The starting design is a nanobody aimed at a DUF7352 domain-containing protein from Rhodococcus.

Target sequence: MHGPAAPVPAIHTSDYGIGDRAVRTRTIHRVNFEITDTVTVDLPTGARLLHVAPCRQHPDRRIDLWYECRVGVPARPHTLHVEGTGHPIVDDALYVGTVVASNGLVWHVYLDARLAQEVVLP

Starting nanobody: EVQLVESGGGLVQPGGSLRLSCVGSGRISDYFRTGWYRQAPGQEPEFLARIGRNGVTRYADSVKGRFTISRDLAKSTVYLQMDYLKPEDTAVYYCNALLFSSQDGAWGQGTQVTVSS

All structures are computer models, and every effect on binding is predicted from them rather than measured. Numbering runs sequentially along each chain, not by an antibody scheme.

The binder uses all three CDR loops. In CDR1, Phe32 lies against the target's Ile35–Asp37 loop, Val82 and Trp107. Binder Arg33 and, from CDR2, Arg50 form salt bridges with target Asp37 and Glu83, while binder Arg58 rests on target Val90. In CDR3, Leu98, Phe100 and Gln103 cover target Ile35, His87 and the Leu105–Trp107 strand. Each round mutates the reference, the best design so far, which begins as this one.

## Round 1: position 52

Would Gly52→Ala in CDR2 be expected to raise or lower binding?

Prediction: Lower it, most likely. Glycine only grazes target Thr36 and Asp37, yet with alanine the model finds no reliable binding arrangement. The site may lack room for a methyl group, or need glycine's backbone flexibility.

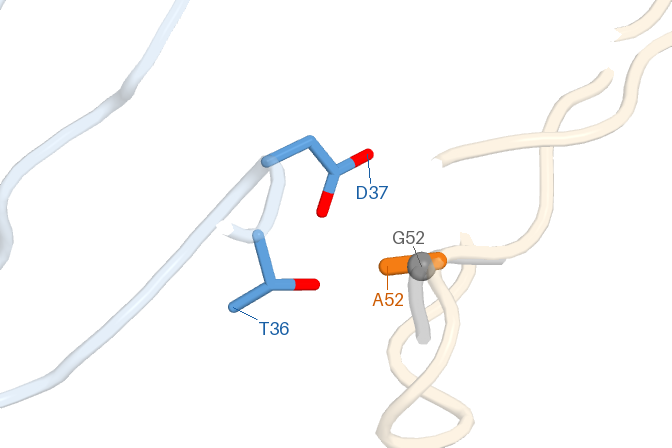
Gly52→Ala near target Thr36 and Asp37, with the old side chain gray, the new one orange and target residues blue. In every panel, a dashed line is a polar contact in that particular model; the description keeps to bonds found in a majority of the models.

## Round 2: positions 50 and 103

Does the binder attach better after Arg50→Glu and Gln103→Leu?

Prediction: No, it should attach less well, and its placement becomes uncertain. Glutamate would put negative charge beside target Asp37 and Glu83, while leucine lacks the amide that hydrogen-bonds to the backbone of target Val106. Either could be responsible.

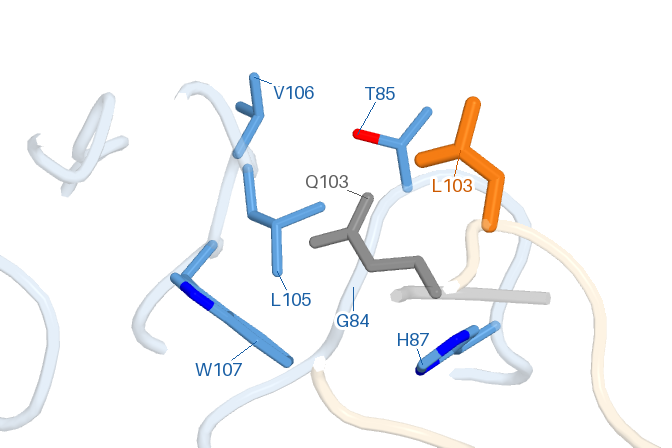
Gln103→Leu near target His87 and Leu105–Trp107, with the variant laid onto the earlier pose.

## Round 3: position 102

Is Ser102→Arg in CDR3 likely to strengthen binding?

Prediction: No, it probably weakens it. Serine just brushes target Leu105, and the arginine variant has no dependable pose. So slight a contact does not explain the loss.

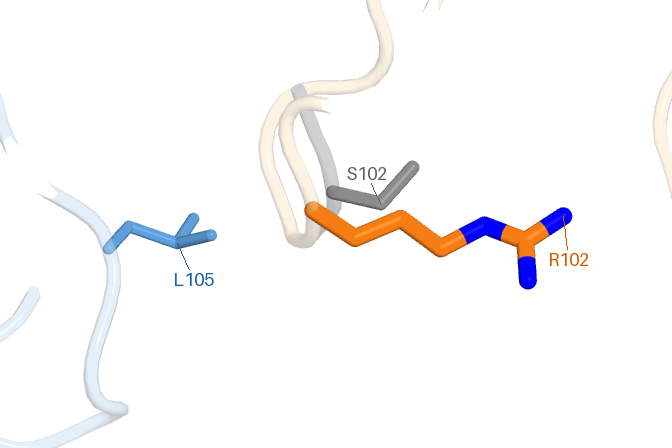
Ser102→Arg near target Leu105.

## Round 4: position 32

Would Phe32→Tyr be expected to raise or lower binding?

Prediction: Raise it, most likely. The ring still lies against target Ile35, Thr36, Asp37 and Trp107, and now touches His87. Tyrosine also hydrogen-bonds to the backbone of target Thr36, Asp37 and Val82, so its hydroxyl seems to add polar anchoring to an existing fit. This becomes the reference.

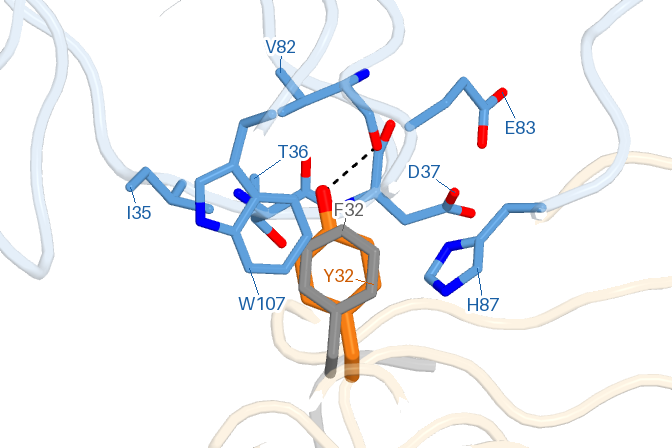
Phe32→Tyr among target Ile35–Asp37, Val82, His87 and Trp107.

## Round 5: positions 52 and 58

Does the binder attach better after Gly52→Tyr and Arg58→Met?

Prediction: No, it should attach far less well. Gly52 lightly touches target Asp37 and Arg58 rests on target Val90, but the variant cannot be placed with confidence. Crowding at 52 would fit the alanine result, though the two mutations cannot be separated.

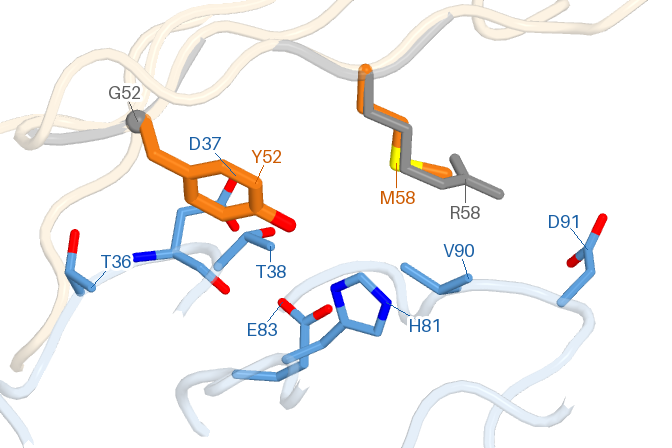
Gly52→Tyr and Arg58→Met near target Asp37 and Val90, with the variant laid onto the earlier pose.

## Round 6: position 33

Is Arg33→Ile likely to strengthen binding?

Prediction: No, it probably weakens it greatly, and no convincing pose remains. Isoleucine cannot replace the salt bridges to target Asp37 and Glu83. A nonpolar group here may cover those carboxylates without offering a hydrogen bond.

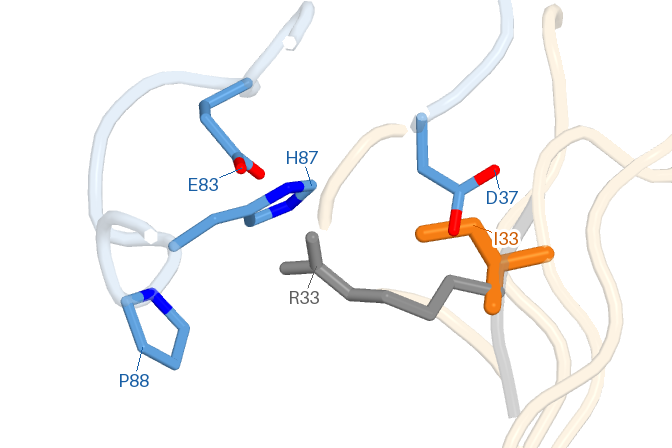
Arg33→Ile near target Asp37 and Glu83.

## Round 7: position 100

Would Phe100→Tyr be expected to raise or lower binding?

Prediction: Lower it, most likely. Phenylalanine lies against target Ile35, Arg61 and Trp107; with tyrosine, the binder's position is unresolved. The contacts give no clear reason why a hydroxyl costs binding in this design.

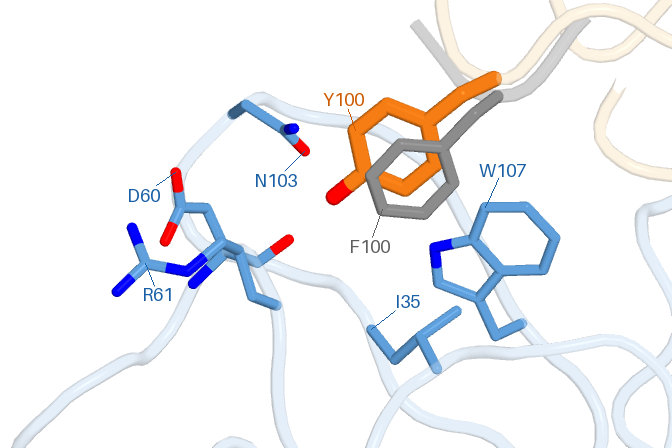
Phe100→Tyr near target Ile35, Arg61 and Trp107.

## Round 8: position 102

Does the binder attach better after Ser102→Val?

Prediction: No, it should attach less well. Valine might seem a good partner for target Leu105, which serine only skims, but no trustworthy pose emerges. Arginine's charge is evidently not the only way to upset this position.

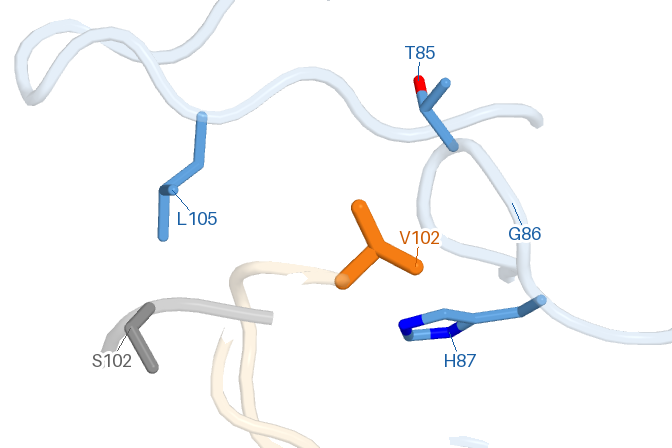
Ser102→Val near target His87 and Leu105, with the variant laid onto the earlier pose.

## Round 9: position 102

Is Ser102→Phe likely to strengthen binding?

Prediction: No, it probably weakens it, again leaving the pose in doubt. Charged, branched and aromatic replacements all lose. Serine's small, polar side chain may matter more to the shape of CDR3 than to its faint contact with target Leu105.

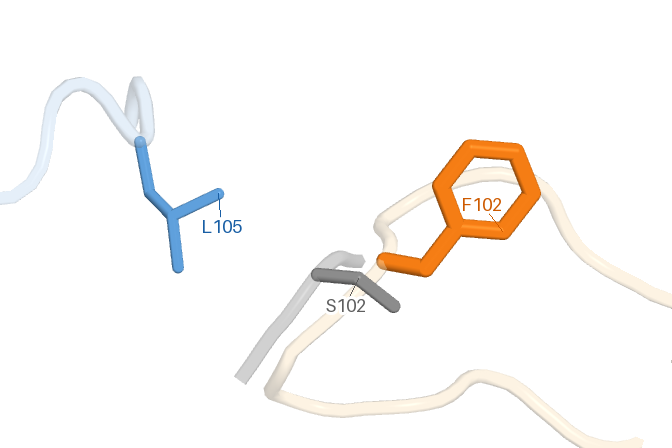
Ser102→Phe near target Leu105.

## Round 10: position 58

Would Arg58→Phe be expected to raise or lower binding?

Prediction: Raise it, most likely. Arginine rests only on target Val90, whereas the ring also covers His81 and Asp112, suggesting that this patch suits a broad, flat side chain. Elsewhere, binder Arg33, Tyr37 and Trp107 gain contacts with target Pro88, although binder Asn54 loses its hydrogen bond to target Thr38. Phe58 joins the reference.

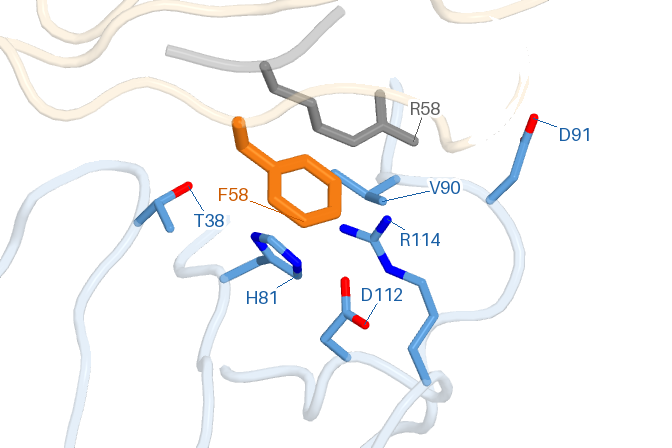
Arg58→Phe near target His81, Val90 and Asp112.

## Round 11: position 58

Does the binder attach better after Phe58→Asp?

Prediction: No, it should attach far less well. Aspartate forms a salt bridge with target Arg114 but gives up the packing on His81, Val90 and Asp112. Binder Trp107 also leaves target Pro88. An exposed charge pair apparently cannot repay the lost surface coverage.

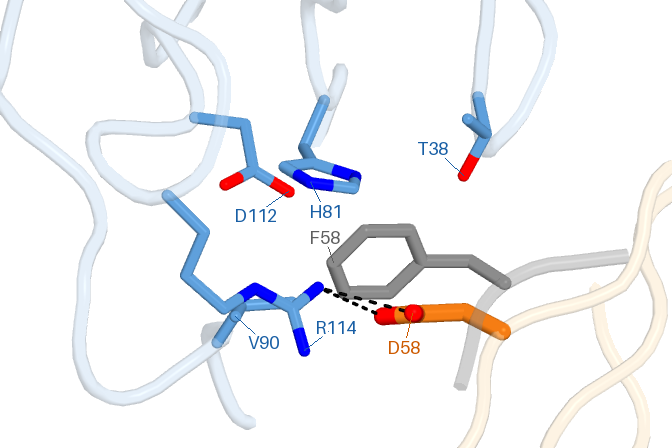
Phe58→Asp near target His81, Val90, Asp112 and Arg114.

## Round 12: position 32

Is Tyr32→Leu likely to strengthen binding?

Prediction: No, it probably weakens it. Leucine still touches target Ile35, Thr36 and Trp107, but loses Asp37 and all of tyrosine's hydrogen bonds to the target backbone. Hydrophobic contact alone seems to meet only part of this site's needs.

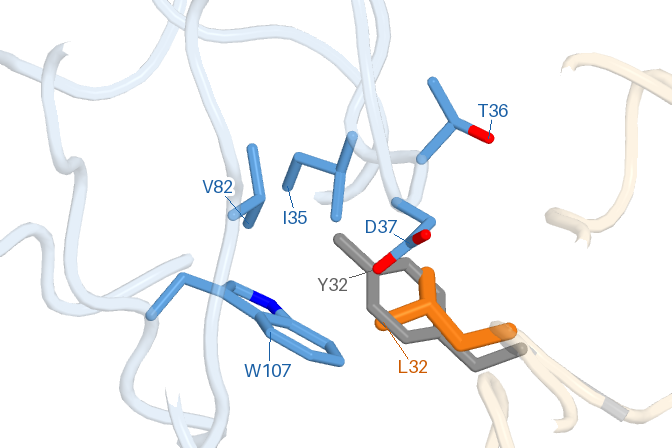
Tyr32→Leu near target Ile35–Asp37, Val82 and Trp107.

## Round 13: position 98

Would Leu98→Phe be expected to raise or lower binding?

Prediction: Raise it, most likely. Leucine reaches only target His87, while phenylalanine spans His87 and Pro88, both rings that pack well against aromatics. Binder Arg33 and Gln103 also gain contacts with target His87, suggesting a snugger fit around this loop. The mutation is carried forward.

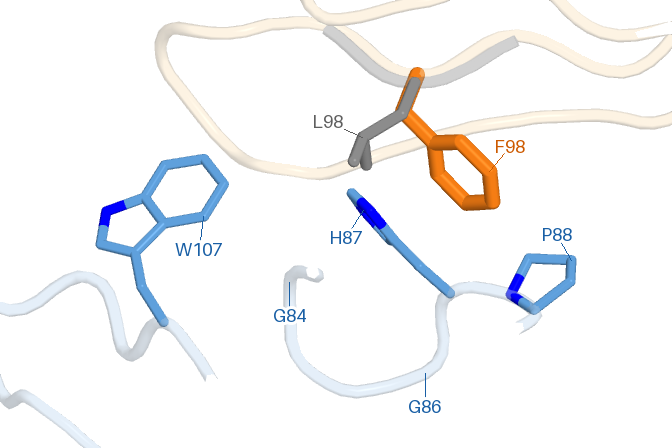
Leu98→Phe near target His87 and Pro88.

## Round 14: positions 33 and 50

Does the binder attach better after Arg33→Asn and Arg50→Lys?

Prediction: Yes, it should attach better. Asn33 trades salt bridges for hydrogen bonds to target Asp37 and Glu83, and lets go of His87 and Pro88. Lys50 keeps its salt bridges to both acids and adds a hydrogen bond to target His81.

Nearby, binder Phe47 meets target Val90 and binder Phe58 spreads onto target Thr38 and Thr79, while binder Arg53 loses contacts with target Ile35 and Thr36. Slimmer polar side chains may let the surfaces settle closer, but neither mutation can be credited alone. Both enter the reference.

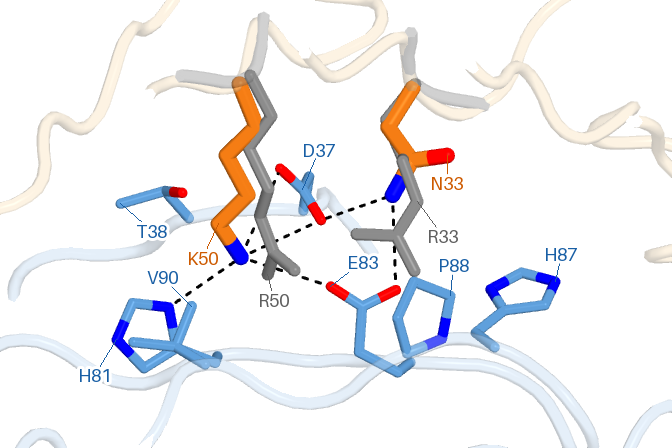
Arg33→Asn and Arg50→Lys near target Asp37, His81 and Glu83.

## Round 15: position 100

Is Phe100→Tyr likely to strengthen binding in the current reference?

Prediction: No, it is probably neutral. Either ring lies against target Trp107, and the hydroxyl finds no partner. The same mutation lost in round 7, so its cost seems to depend on the surrounding design. Phe100 stays.

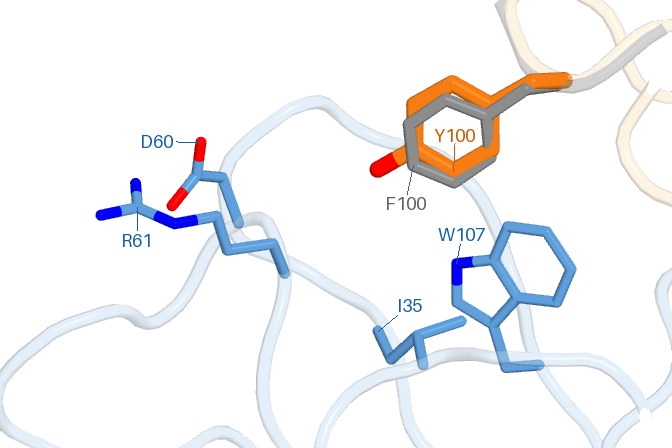
Phe100→Tyr near target Ile35 and Trp107.

## Round 16: position 59

Would Tyr59→Lys in CDR2 be expected to raise or lower binding?

Prediction: Neither; it would likely leave binding unchanged. Both residues hydrogen-bond to target Arg114 through their own backbone, which may be why the side chain matters little. The reference keeps Tyr59.

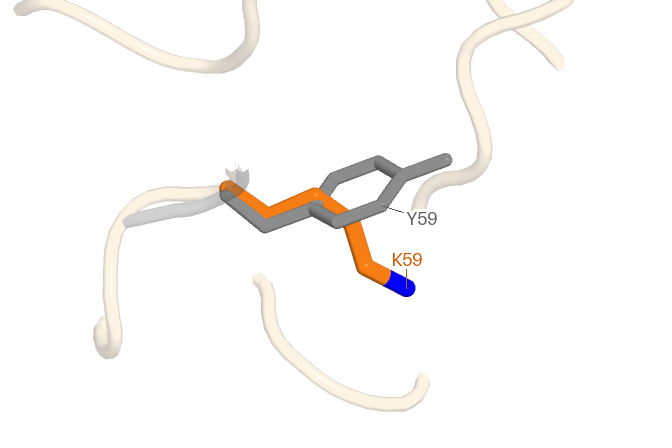
Tyr59→Lys, with no target residue close enough to be drawn.

## Round 17: position 98

Does the binder attach better after Phe98→Leu?

Prediction: No, it should attach far less well. Leucine keeps target His87 but loses Pro88. Binder Tyr32 also parts from target His87, and binder Asn33 loses its hydrogen bond to target Glu83. The ring appears to support neighboring contacts as well as its own.

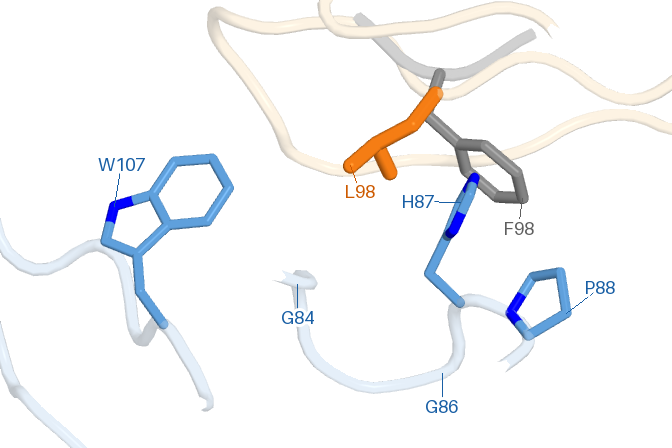
Phe98→Leu near target His87 and Pro88.

## Round 18: position 32

Is Tyr32→Val likely to strengthen binding?

Prediction: No, it probably weakens it. Valine touches target Thr36, Asp37 and Trp107 but falls short of Ile35, Val82 and His87, and the hydrogen bonds vanish. Like leucine, it seems to lack tyrosine's reach and polar tip.

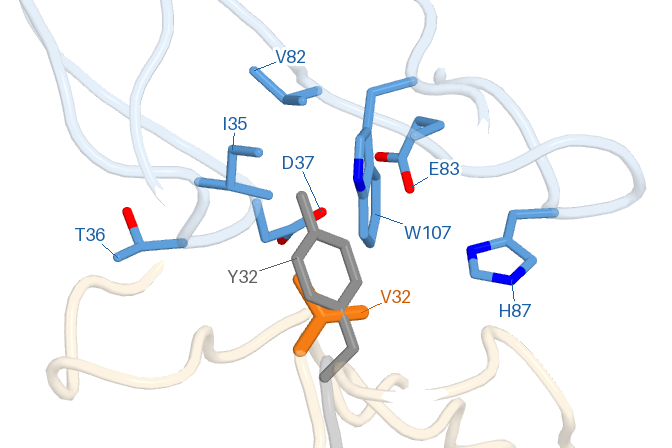
Tyr32→Val near target Ile35–Asp37, Val82, His87 and Trp107.

## Round 19: position 103

Would Gln103→Arg be expected to raise or lower binding?

Prediction: Lower it greatly, most likely. Glutamine nestles among target Gly84, His87, Leu105 and Trp107, hydrogen-bonding to His87 through its own backbone and to the backbone of Val106. Arginine holds no lasting contact with the target, perhaps because it is too long and charged for this niche.

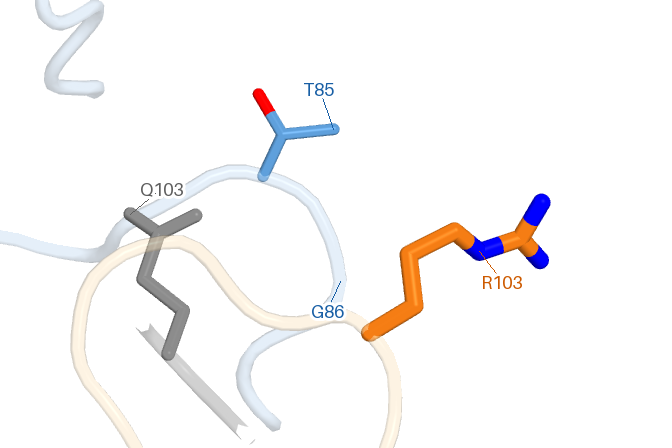
Gln103→Arg near target Thr85 and Gly86, with the old binder laid onto the new pose.

## The final design

The best design comes from round 14 and carries Phe32→Tyr, Arg33→Asn, Arg50→Lys, Arg58→Phe and Leu98→Phe. It is predicted to bind far better than the start, with a confidently modelled interface.

Final nanobody: EVQLVESGGGLVQPGGSLRLSCVGSGRISDYYNTGWYRQAPGQEPEFLAKIGRNGVTFYADSVKGRFTISRDLAKSTVYLQMDYLKPEDTAVYYCNAFLFSSQDGAWGQGTQVTVSS

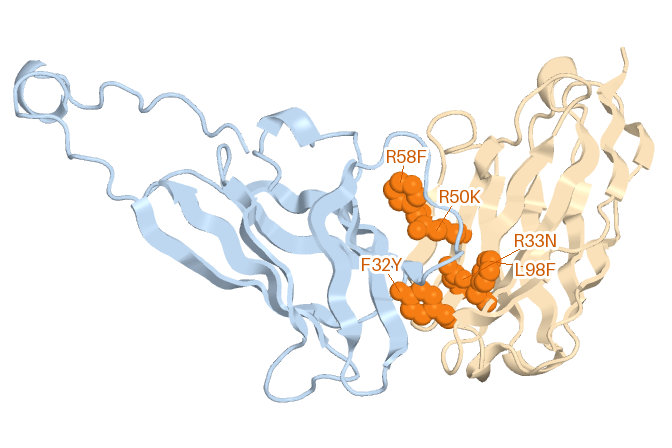
The final complex, with the target pale blue, the binder pale orange and side chains that differ from the start as orange spheres.

The predictions favor aromatic side chains at three binder positions: tyrosine at 32, bonding to the target backbone at Thr36, Asp37 and Val82; phenylalanine at 58, over target His81 and Val90; and phenylalanine at 98, across target His87 and Pro88. Target Asp37 and Glu83 appear to want hydrogen-bond donors, best supplied here by binder Asn33 and Lys50 together. Along the target's Leu105–Trp107 strand, the models favor keeping binder Gln103 and a ring at 100.

They argue against enlarging binder Gly52 or Ser102, using aliphatic residues at 32 or 33, returning to leucine at 98, and placing aspartate at 58 or arginine at 103.